Student: The target is the Arp2/3 complex 41 kDa subunit.

Target sequence: MAEVYSFGINPVTTHAWNNTRQQLAFTPNNQEVHLYQYEKAANDWSQLDVLDGHDLKVTGIDWAPNTNRIVTCSADRNAYVWTQNNDDKKWKPTLVLLRINRAATCVKWSPLENKFAAGSGARLISVCYFESENDWWVAKHIKKPIKSTITCLD

Starting minibinder: RRVITFSLTDDDGTTFILEYIYDDDGNLRRIVLSASDSSSGSSAHAVLDVDKRGRITNETRERVTR

Backbone model:
């Protein structure tokens, strides 16, 4: 039986908690990432933000616990790094051009949180780092995975 | 139909559960966010109904305090 099931979203790669575990990012199988917080004093959930910059379904989410940044990737073949504005607490996107020709499938911060890796079809891994001279993120492609890299699932 | 569940417990002993509920065709239809504290018996849930386009069509809140 040939099964071509892409239901779009792998829930293992498309949710992330923050460092205190009280804030959760997830996608409802579309281009958005929804942020919720448990309010312990009220014993209730509240919606904090909706991260809406991708053109197609989000396929990967990771939350950097120390720098408090979120990275997302999507079937639109790009990633975004989201940083929280201290003044209004809203999350602002920075586009990362992965320059890949297949959907991104997962994304993970390095342990130092200065780089992230994005996986795509055909086992291509993009390692992305911020280049301060040009104020942008640069993706370098790896055709043979580095054993010490952050694991994308599969 | 399939349910995929993720859980963790914070330092204060609150257990958080994220549930993804799929229909028989593999479409995501419901997401449930849960927080519970076993020492107090309190729990809070947000139940999100999702359509086939990924839009949240309904959100229900449920709280239990003991």
């Amino acid at each position: 039986m040939a099964e071509v099931y892409s239901f779009g979203i792998n829930p293992v790669t498309t949710h992330a908690w923050n460092n205190t575990r009280q804030q959760l990012a997830f996608t409802p199988n579309n281009q958005e990432v929804h942020l919720y917080q448990y309010e312990k004093a009220a014993n209730d959930w509240s919606q904090l933000d909706v991260l809406d910059g991708h053109d197609l379904k989000v396929t990967g989410i990771d939350w950097a616990p120390n720098t408090n940044r979120i990275v997302t990737c999507s079937a639109d073949r790009n990633a975004y790094v989201w940083t929280q504005n201290n003044d209004d607490k809203k999350w602002k996107p920075t586009l990362v051009l992965l320059r890949i020709n297949r959907a991104a499938t997962c994304v993970k911060w390095s342990p130092l949180e200065n780089k992230f890796a994005a996986g795509s079809g055909a086992r291509l891994i993009s390692v992305c780092y911020f280049e301060s001279e040009n104020d942008w993120w640069v993706a370098k492609h790896i055709k043979k995975p580095i054993k010490s890299t952050i694991t994308c699932l599969d | 139909r399939r349910v995929i569940t993720f859980s963790l417990t914070d330092d204060d002993g609150t257990t958080f559960i994220l549930e993804y509920i799929y229909d028989d065709d593999g479409n995501l239809r419901r997401i449930v966010l849960s927080a519970s504290d076993s020492s107090s018996g309190s729990s809070a849930h947000a139940v999100l109904d999702v359509d086939k386009r990924g839009r949240i069509t309904n959100e229900t809140r449920e709280r239990v305090t003991r």

All structures and binding effects here are predictions from scoring modelled interfaces, not measurements.

The first mutant changes the binder by Phe6→Leu, Leu8→Phe, Tyr20→Gln and Ala44→Ser. What happens?

Tutor: Predicted binding is weaker. Binder Phe6 lay against the target's Pro11, Val12, His15 and Trp17, while leucine reaches only His15. Gln20 gives up the tyrosine's contact with target Pro11. Phe8 still meets target Trp17, and Ser44 adds a hydrogen bond to the target's Asn43 backbone, but these probably cannot offset the lost packing.

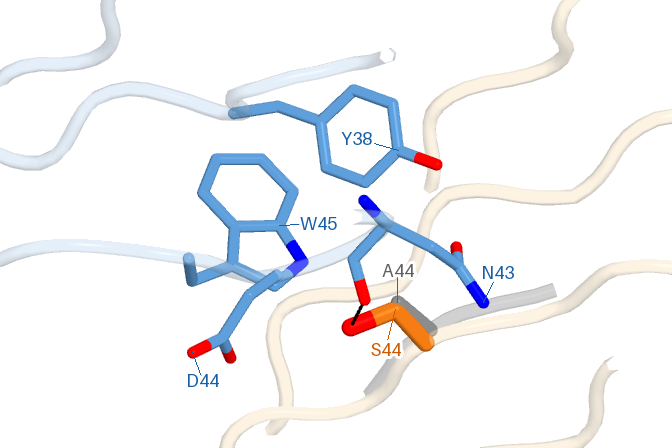
Ala44→Ser near target Tyr38, Asn43, Asp44 and Trp45, with the old side chain gray, the new one orange and target residues blue. Only one of the repeated predictions is pictured each time, with dashes for its possible hydrogen bonds; the discussion ignores those that don't recur across predictions.

Student: What about Gly26→Pro, Leu48→Ser, Gly54→Ser and Arg61→Met?

Tutor: They are expected to reduce affinity sharply, and no reliable complex emerges. Binder Leu48 covered target Phe26 and Tyr36, and binder Arg61 formed a salt bridge with target Asp44. Serine offers little nonpolar surface and methionine no charge. Replacing the glycines may also strain the binder's loops.

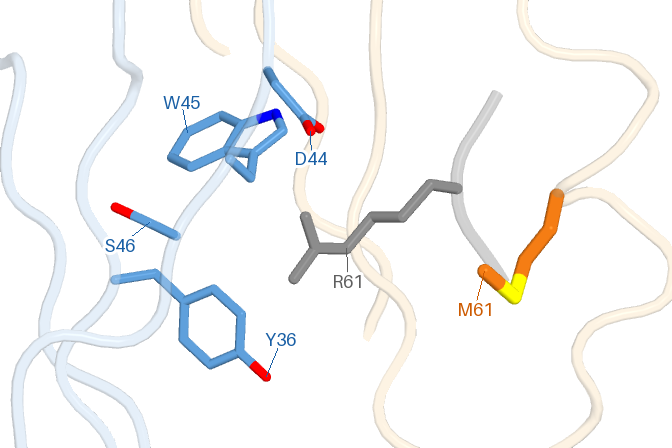
Arg61→Met, overlaid on the earlier design's pose, near target Tyr36, Asp44 and Trp45.

Student: And Leu33→Ile, Ala44→Ser, Glu59→Leu and Val64→Pro?

Tutor: This mutant is far inferior by the score, with its placement uncertain. Binder Leu33 sat among target Phe26, Tyr36 and Trp45, where isoleucine's branching may fit poorly. Leucine cannot replace Glu59's hydrogen bond to target Tyr36, and proline could disrupt the binder's last strand.

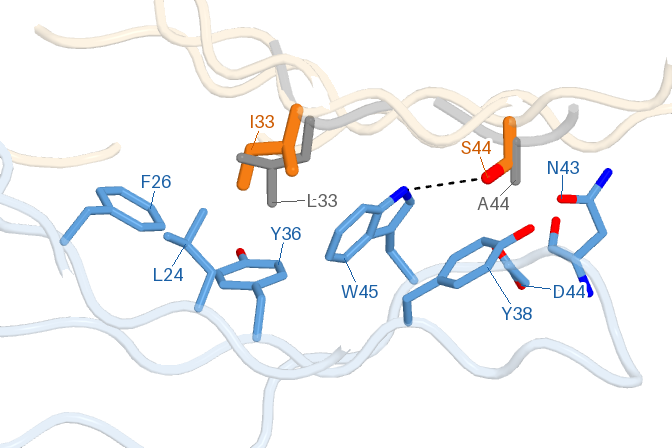
Leu33→Ile and Ala44→Ser near target Phe26, Tyr36, Asn43 and Trp45.

Student: How do Phe16→Leu and Ile31→Leu fare?

Tutor: They are expected to enhance affinity, making this the current lead. In the binder's second strand, Leu16 keeps the phenylalanine's contacts with target Gln22, Tyr38 and Trp45 and exchanges Arg21 for Trp17. A smaller, flexible side chain may settle more easily between those rings. Binder Leu31 meets target Phe26 and Pro28 as isoleucine did. Either edit could be responsible.

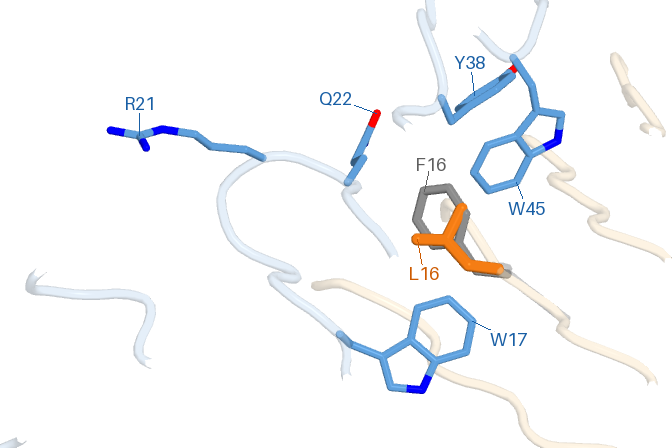
Phe16→Leu among target Trp17, Arg21, Gln22, Tyr38 and Trp45.

Student: On that background, what do Tyr20→Arg and Ser42→Asn do?

Tutor: The pair is predicted to be beneficial, and both edits join the current lead. Binder Tyr20 was hydrogen-bonded to the target backbone at Thr14 and Thr27. Arginine keeps the Thr27 bond, lies along Thr14 and bonds to target Asn29, plausibly thanks to its long reach and multiple donors. Binder Asn42 rests against target Asn43, which serine only grazed.

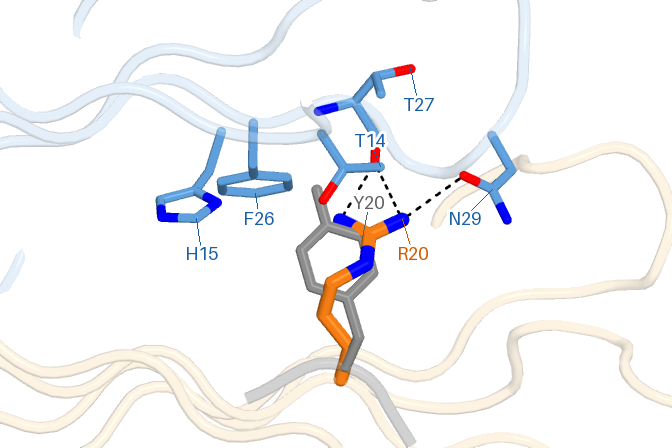
Tyr20→Arg beside target Thr14, Thr27 and Asn29.

Student: Suppose the binder now takes just Phe6→Leu and Ala44→Ser.

Tutor: That is computed to be unfavorable. Binder position 6 loses target His15 and has no stable partner left. Ser44 bonds to the target's Asn43 backbone, but alanine's contact with target Tyr38 and its backbone bond to Trp45 disappear. An added hydrogen bond need not pay for those it displaces.

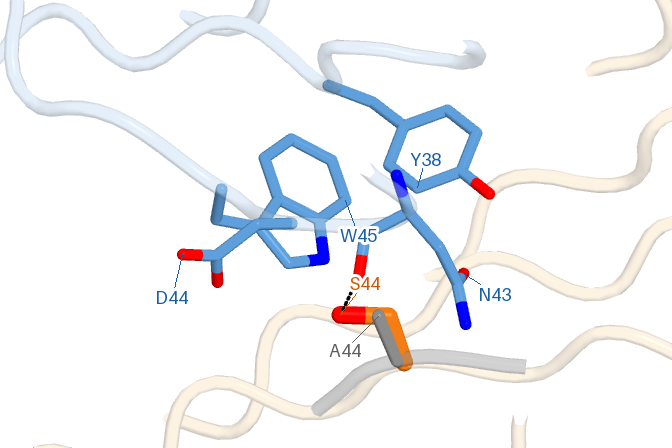
Ala44→Ser beside target Tyr38, Asn43 and Trp45.

Student: What of Phe6→Leu, Leu16→Phe, Asn42→Ser and Arg61→Val?

Tutor: Predicted binding is much weaker. Binder positions 6 and 16 keep their partners, but Ser42 hardly reaches target Asn43. Valine is short and uncharged, so Arg61's salt bridge to target Asp44 and hydrogen bond to the target's Trp45 backbone both go. That is the clearest loss, although two earlier edits are also being reversed.

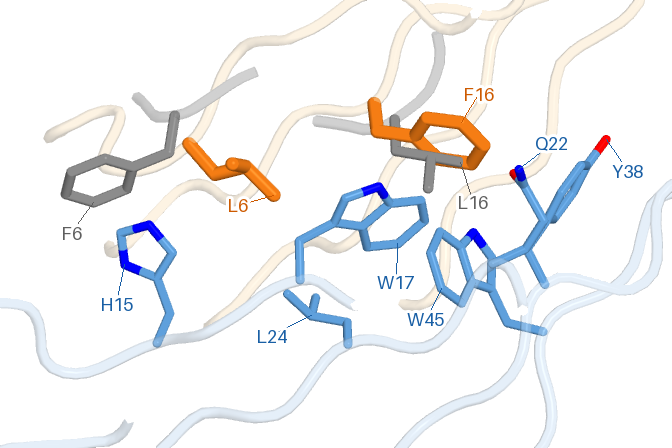
Leu16→Phe and Phe6→Leu near target His15, Trp17, Tyr38 and Trp45.

Student: And Ser34→Tyr with Asn42→Ser?

Tutor: This mutant is inferior by the score. Binder position 34 only brushes target Trp45 with either side chain, so the ring adds little. Ser42 again draws back from target Asn43, and binder Thr65 loses its hydrogen bond to that residue. This suggests that asparagine helps at 42, without isolating its effect.

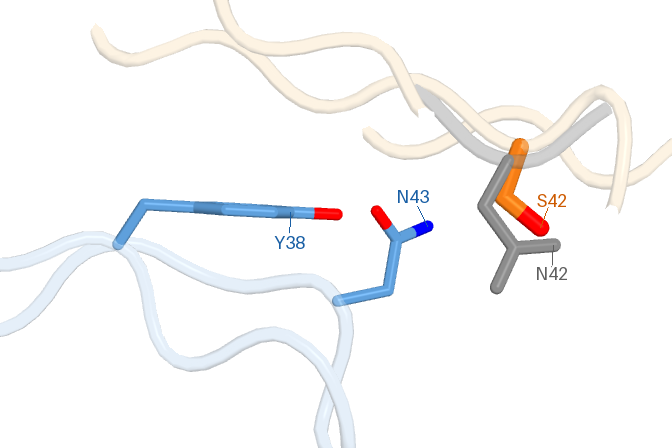
Asn42→Ser near target Tyr38 and Asn43.

Student: How about Leu8→Ala, Thr9→Arg, Arg61→Lys and Thr65→Asp?

Tutor: Predicted binding is stronger, so the current lead takes all four. Binder Lys61 no longer lies against target Trp45, but preserves the bond to its backbone and the salt bridge to target Asp44, which methionine and valine cannot supply. Ala8 keeps target Trp17 and trades Asn19 for Arg21, a residue that binder Arg9 just skims. Asp65 bonds to target Asn43 as threonine did. Binder Asp10 also gains a salt bridge to target Lys40. The credit belongs to the set.

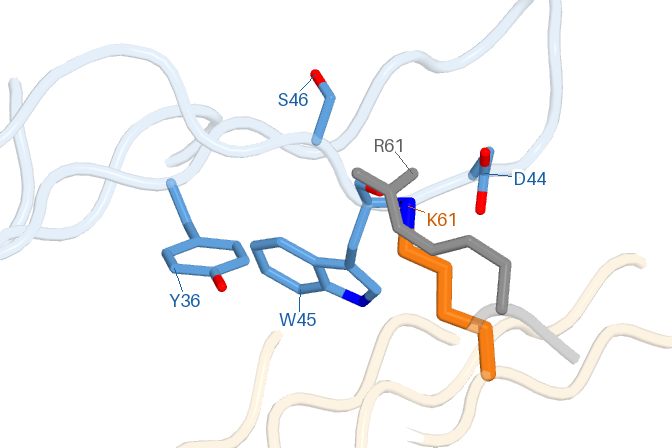
Arg61→Lys beside target Asp44 and Trp45.

Student: What follows from Asp12→Gly and Ile56→Arg?

Tutor: They are predicted to be about neutral, and neither is kept. Binder Asp12's salt bridge to target Lys40 becomes a backbone hydrogen bond, while binder Asp37 takes over from Asp10 in pairing with that lysine. Arg56 swaps isoleucine's contact with target His34 for hydrogen bonds to target Tyr36 and Gln47. The exchanges seem to balance.

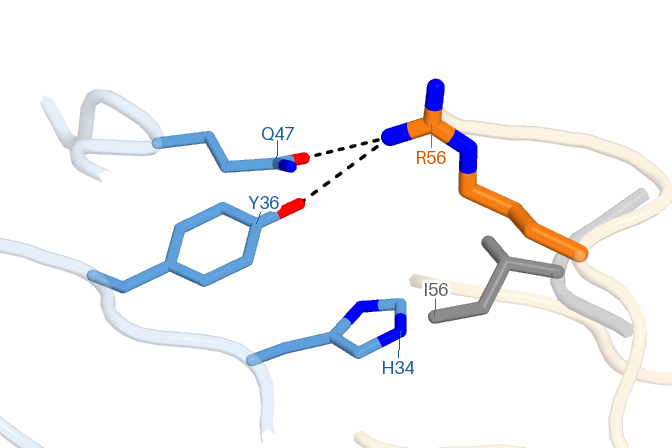
Ile56→Arg near target His34, Tyr36 and Gln47.

Student: What does Ile4→Phe with Leu33→Lys give?

Tutor: A mutant predicted to be strongly deleterious, with no dependable binding arrangement. Lysine would put a charge where binder Leu33 nestles among target Phe26, Tyr36 and Trp45, and burying charge is usually costly. Phe4 might also crowd target Pro11, which isoleucine touched.

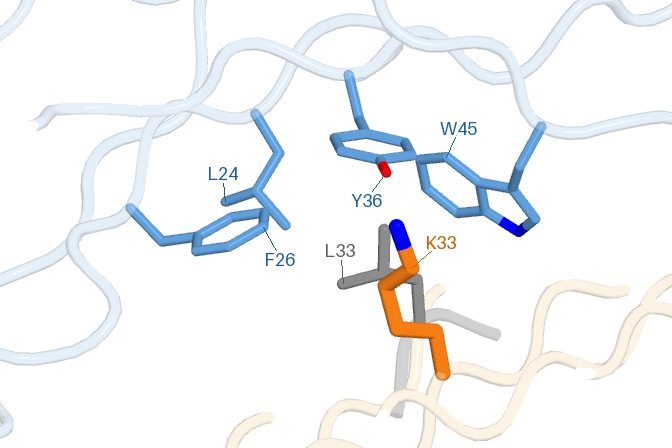
Leu33→Lys, superimposed on the earlier design's pose, near target Phe26, Tyr36 and Trp45.

Student: And Leu33→Val, Ser34→Gly, Val50→Trp and Arg63→Ile?

Tutor: These are computed to be highly unfavorable, and the binder cannot be placed with confidence. Val33 is nonpolar but may be too short for the target's aromatic cluster, and Gly34 could loosen the same strand. Trp50 adds bulk near target Pro28, while Ile63 cannot make arginine's hydrogen bond to the target's Ala42 backbone.

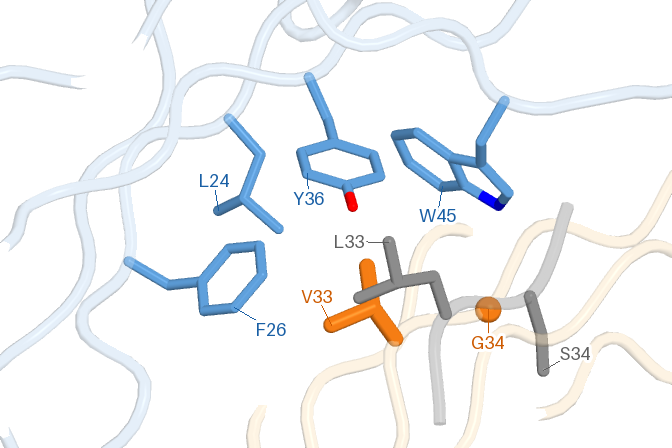
Leu33→Val and Ser34→Gly near target Leu24, Phe26, Tyr36 and Trp45.

Student: What happens with Leu31→Tyr and Ala44→Leu?

Tutor: Affinity is expected to fall steeply, and the modelled complex is unreliable. Binder Leu31 fitted against target Phe26 and Pro28. Ala44 sat close to target Asn43, its backbone bonded to target Trp45. Both replacements are larger, so crowding at either site is plausible.

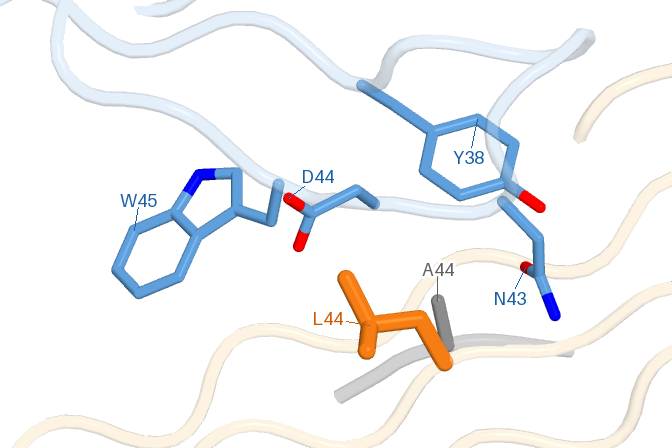
Ala44→Leu near target Tyr38, Asn43 and Trp45.

Student: How do Arg20→Gln and Tyr22→Phe compare?

Tutor: They are inferior to the current lead by the score. Binder Gln20 bonds to target Thr14 but loses arginine's bonds to target Asn29 and the Thr27 backbone, perhaps because it is shorter. Binder position 22 has only glancing contacts before and after, making position 20 the likelier cause.

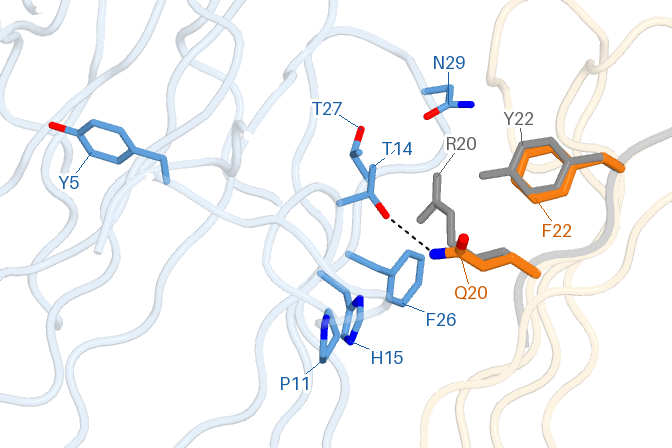
Arg20→Gln and Tyr22→Phe near target Pro11, Thr14, Thr27 and Asn29.

Student: What about Tyr22→Leu, Ala35→Phe, Asn42→Leu and Val64→Tyr?

Tutor: Predicted binding is far weaker, and no convincing complex forms. Binder Ala35 was tucked against target Tyr38 and Trp45, probably leaving little room for a ring. Binder Asn42 and Val64 both engaged target Asn43, so those edits may disturb that polar corner too.

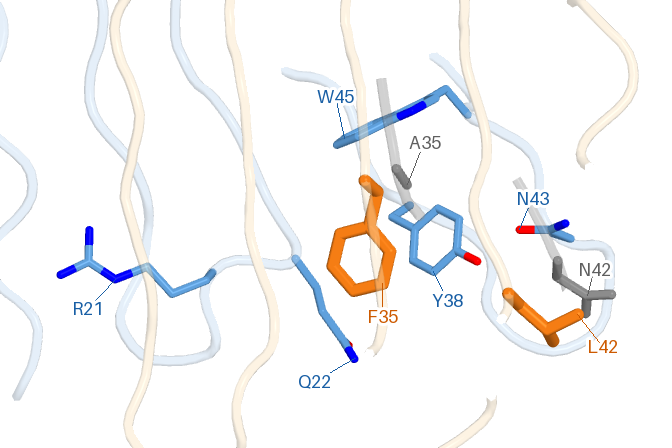
Ala35→Phe and Asn42→Leu near target Tyr38, Asn43 and Trp45.

Student: And Ser34→Tyr, Arg55→His, Ile56→Ser and Glu59→Ile?

Tutor: The combination is predicted to be deleterious. Binder positions 34 and 55 remain marginal to the interface. Ser56 loses isoleucine's contact with target His34, and Ile59 loses glutamate's hydrogen bond to target Tyr36. Unlike Arg56 earlier, serine finds no replacement partner, which may contribute to the decline.

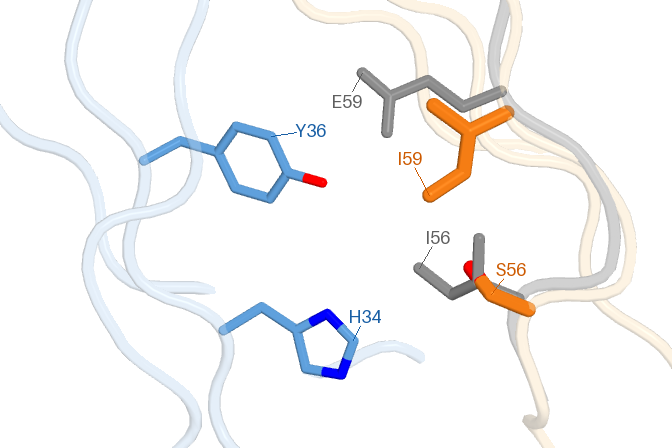
Ile56→Ser and Glu59→Ile near target His34 and Tyr36.

Student: What do Arg2→Tyr, Phe6→Trp, Ser43→Leu and Ile56→Leu do?

Tutor: They are expected to reduce affinity greatly. Binder Trp6 keeps target His15 but loses Pro11 and Val12, so a larger ring does not mean fuller contact. Binder Leu43 lacks serine's backbone bond to target Asn43, and neighboring binder Asn42 loses its contact there too. Tyr2 finds no lasting partner. Leu56 keeps target His34 and adds Pro28, apparently too little to compensate.

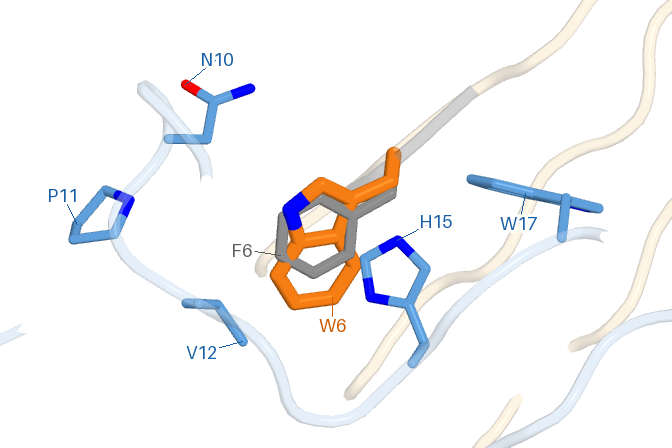
Phe6→Trp near target Pro11, Val12, His15 and Trp17.

Student: Which design comes out best overall?

Tutor: The one carrying Leu8→Ala, Thr9→Arg, Phe16→Leu, Tyr20→Arg, Ile31→Leu, Ser42→Asn, Arg61→Lys and Thr65→Asp. It is far superior to the start by the score, and its interface is predicted with confidence.

Final sequence: RRVITFSARDDDGTTLILERIYDDDGNLRRLVLSASDSSSGNSAHAVLDVDKRGRITNETKERVDR

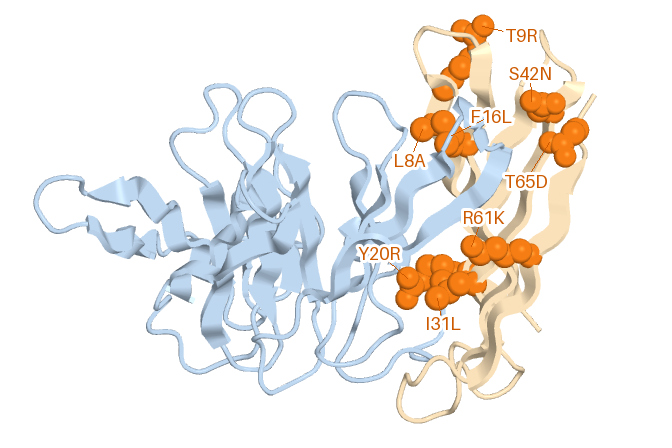
The whole final complex, with the target pale blue, the binder pale orange and side chains that differ from the start as orange spheres.

Student: What does this target want from a binder?

Tutor: Edits always came in groups, so individual preferences are inferences. The predictions favor a sheet presenting modest nonpolar side chains to the target's aromatic surface. Binder Leu31, Leu33 and Leu48 cover target Phe26, with the latter two also meeting Tyr36. Binder Leu16, Leu33, Ala35 and Ala46 surround target Trp45, whose backbone pairs with binder Ala44. Binder Phe6 suits the target's Pro11, Val12 and His15 patch.

Around that core, they favor polar groups with the reach to find partners: binder Arg20 for target Thr27 and Asn29, Asn42 beside target Asn43, Glu59 for target Tyr36, a positive charge at 61 for target Asp44, and acidic residues near target Lys40.

They disfavor mutants that replace binder Leu33, swap Phe6 for leucine or tryptophan, enlarge Ala35 or Ala44, or remove the positive charge at 61.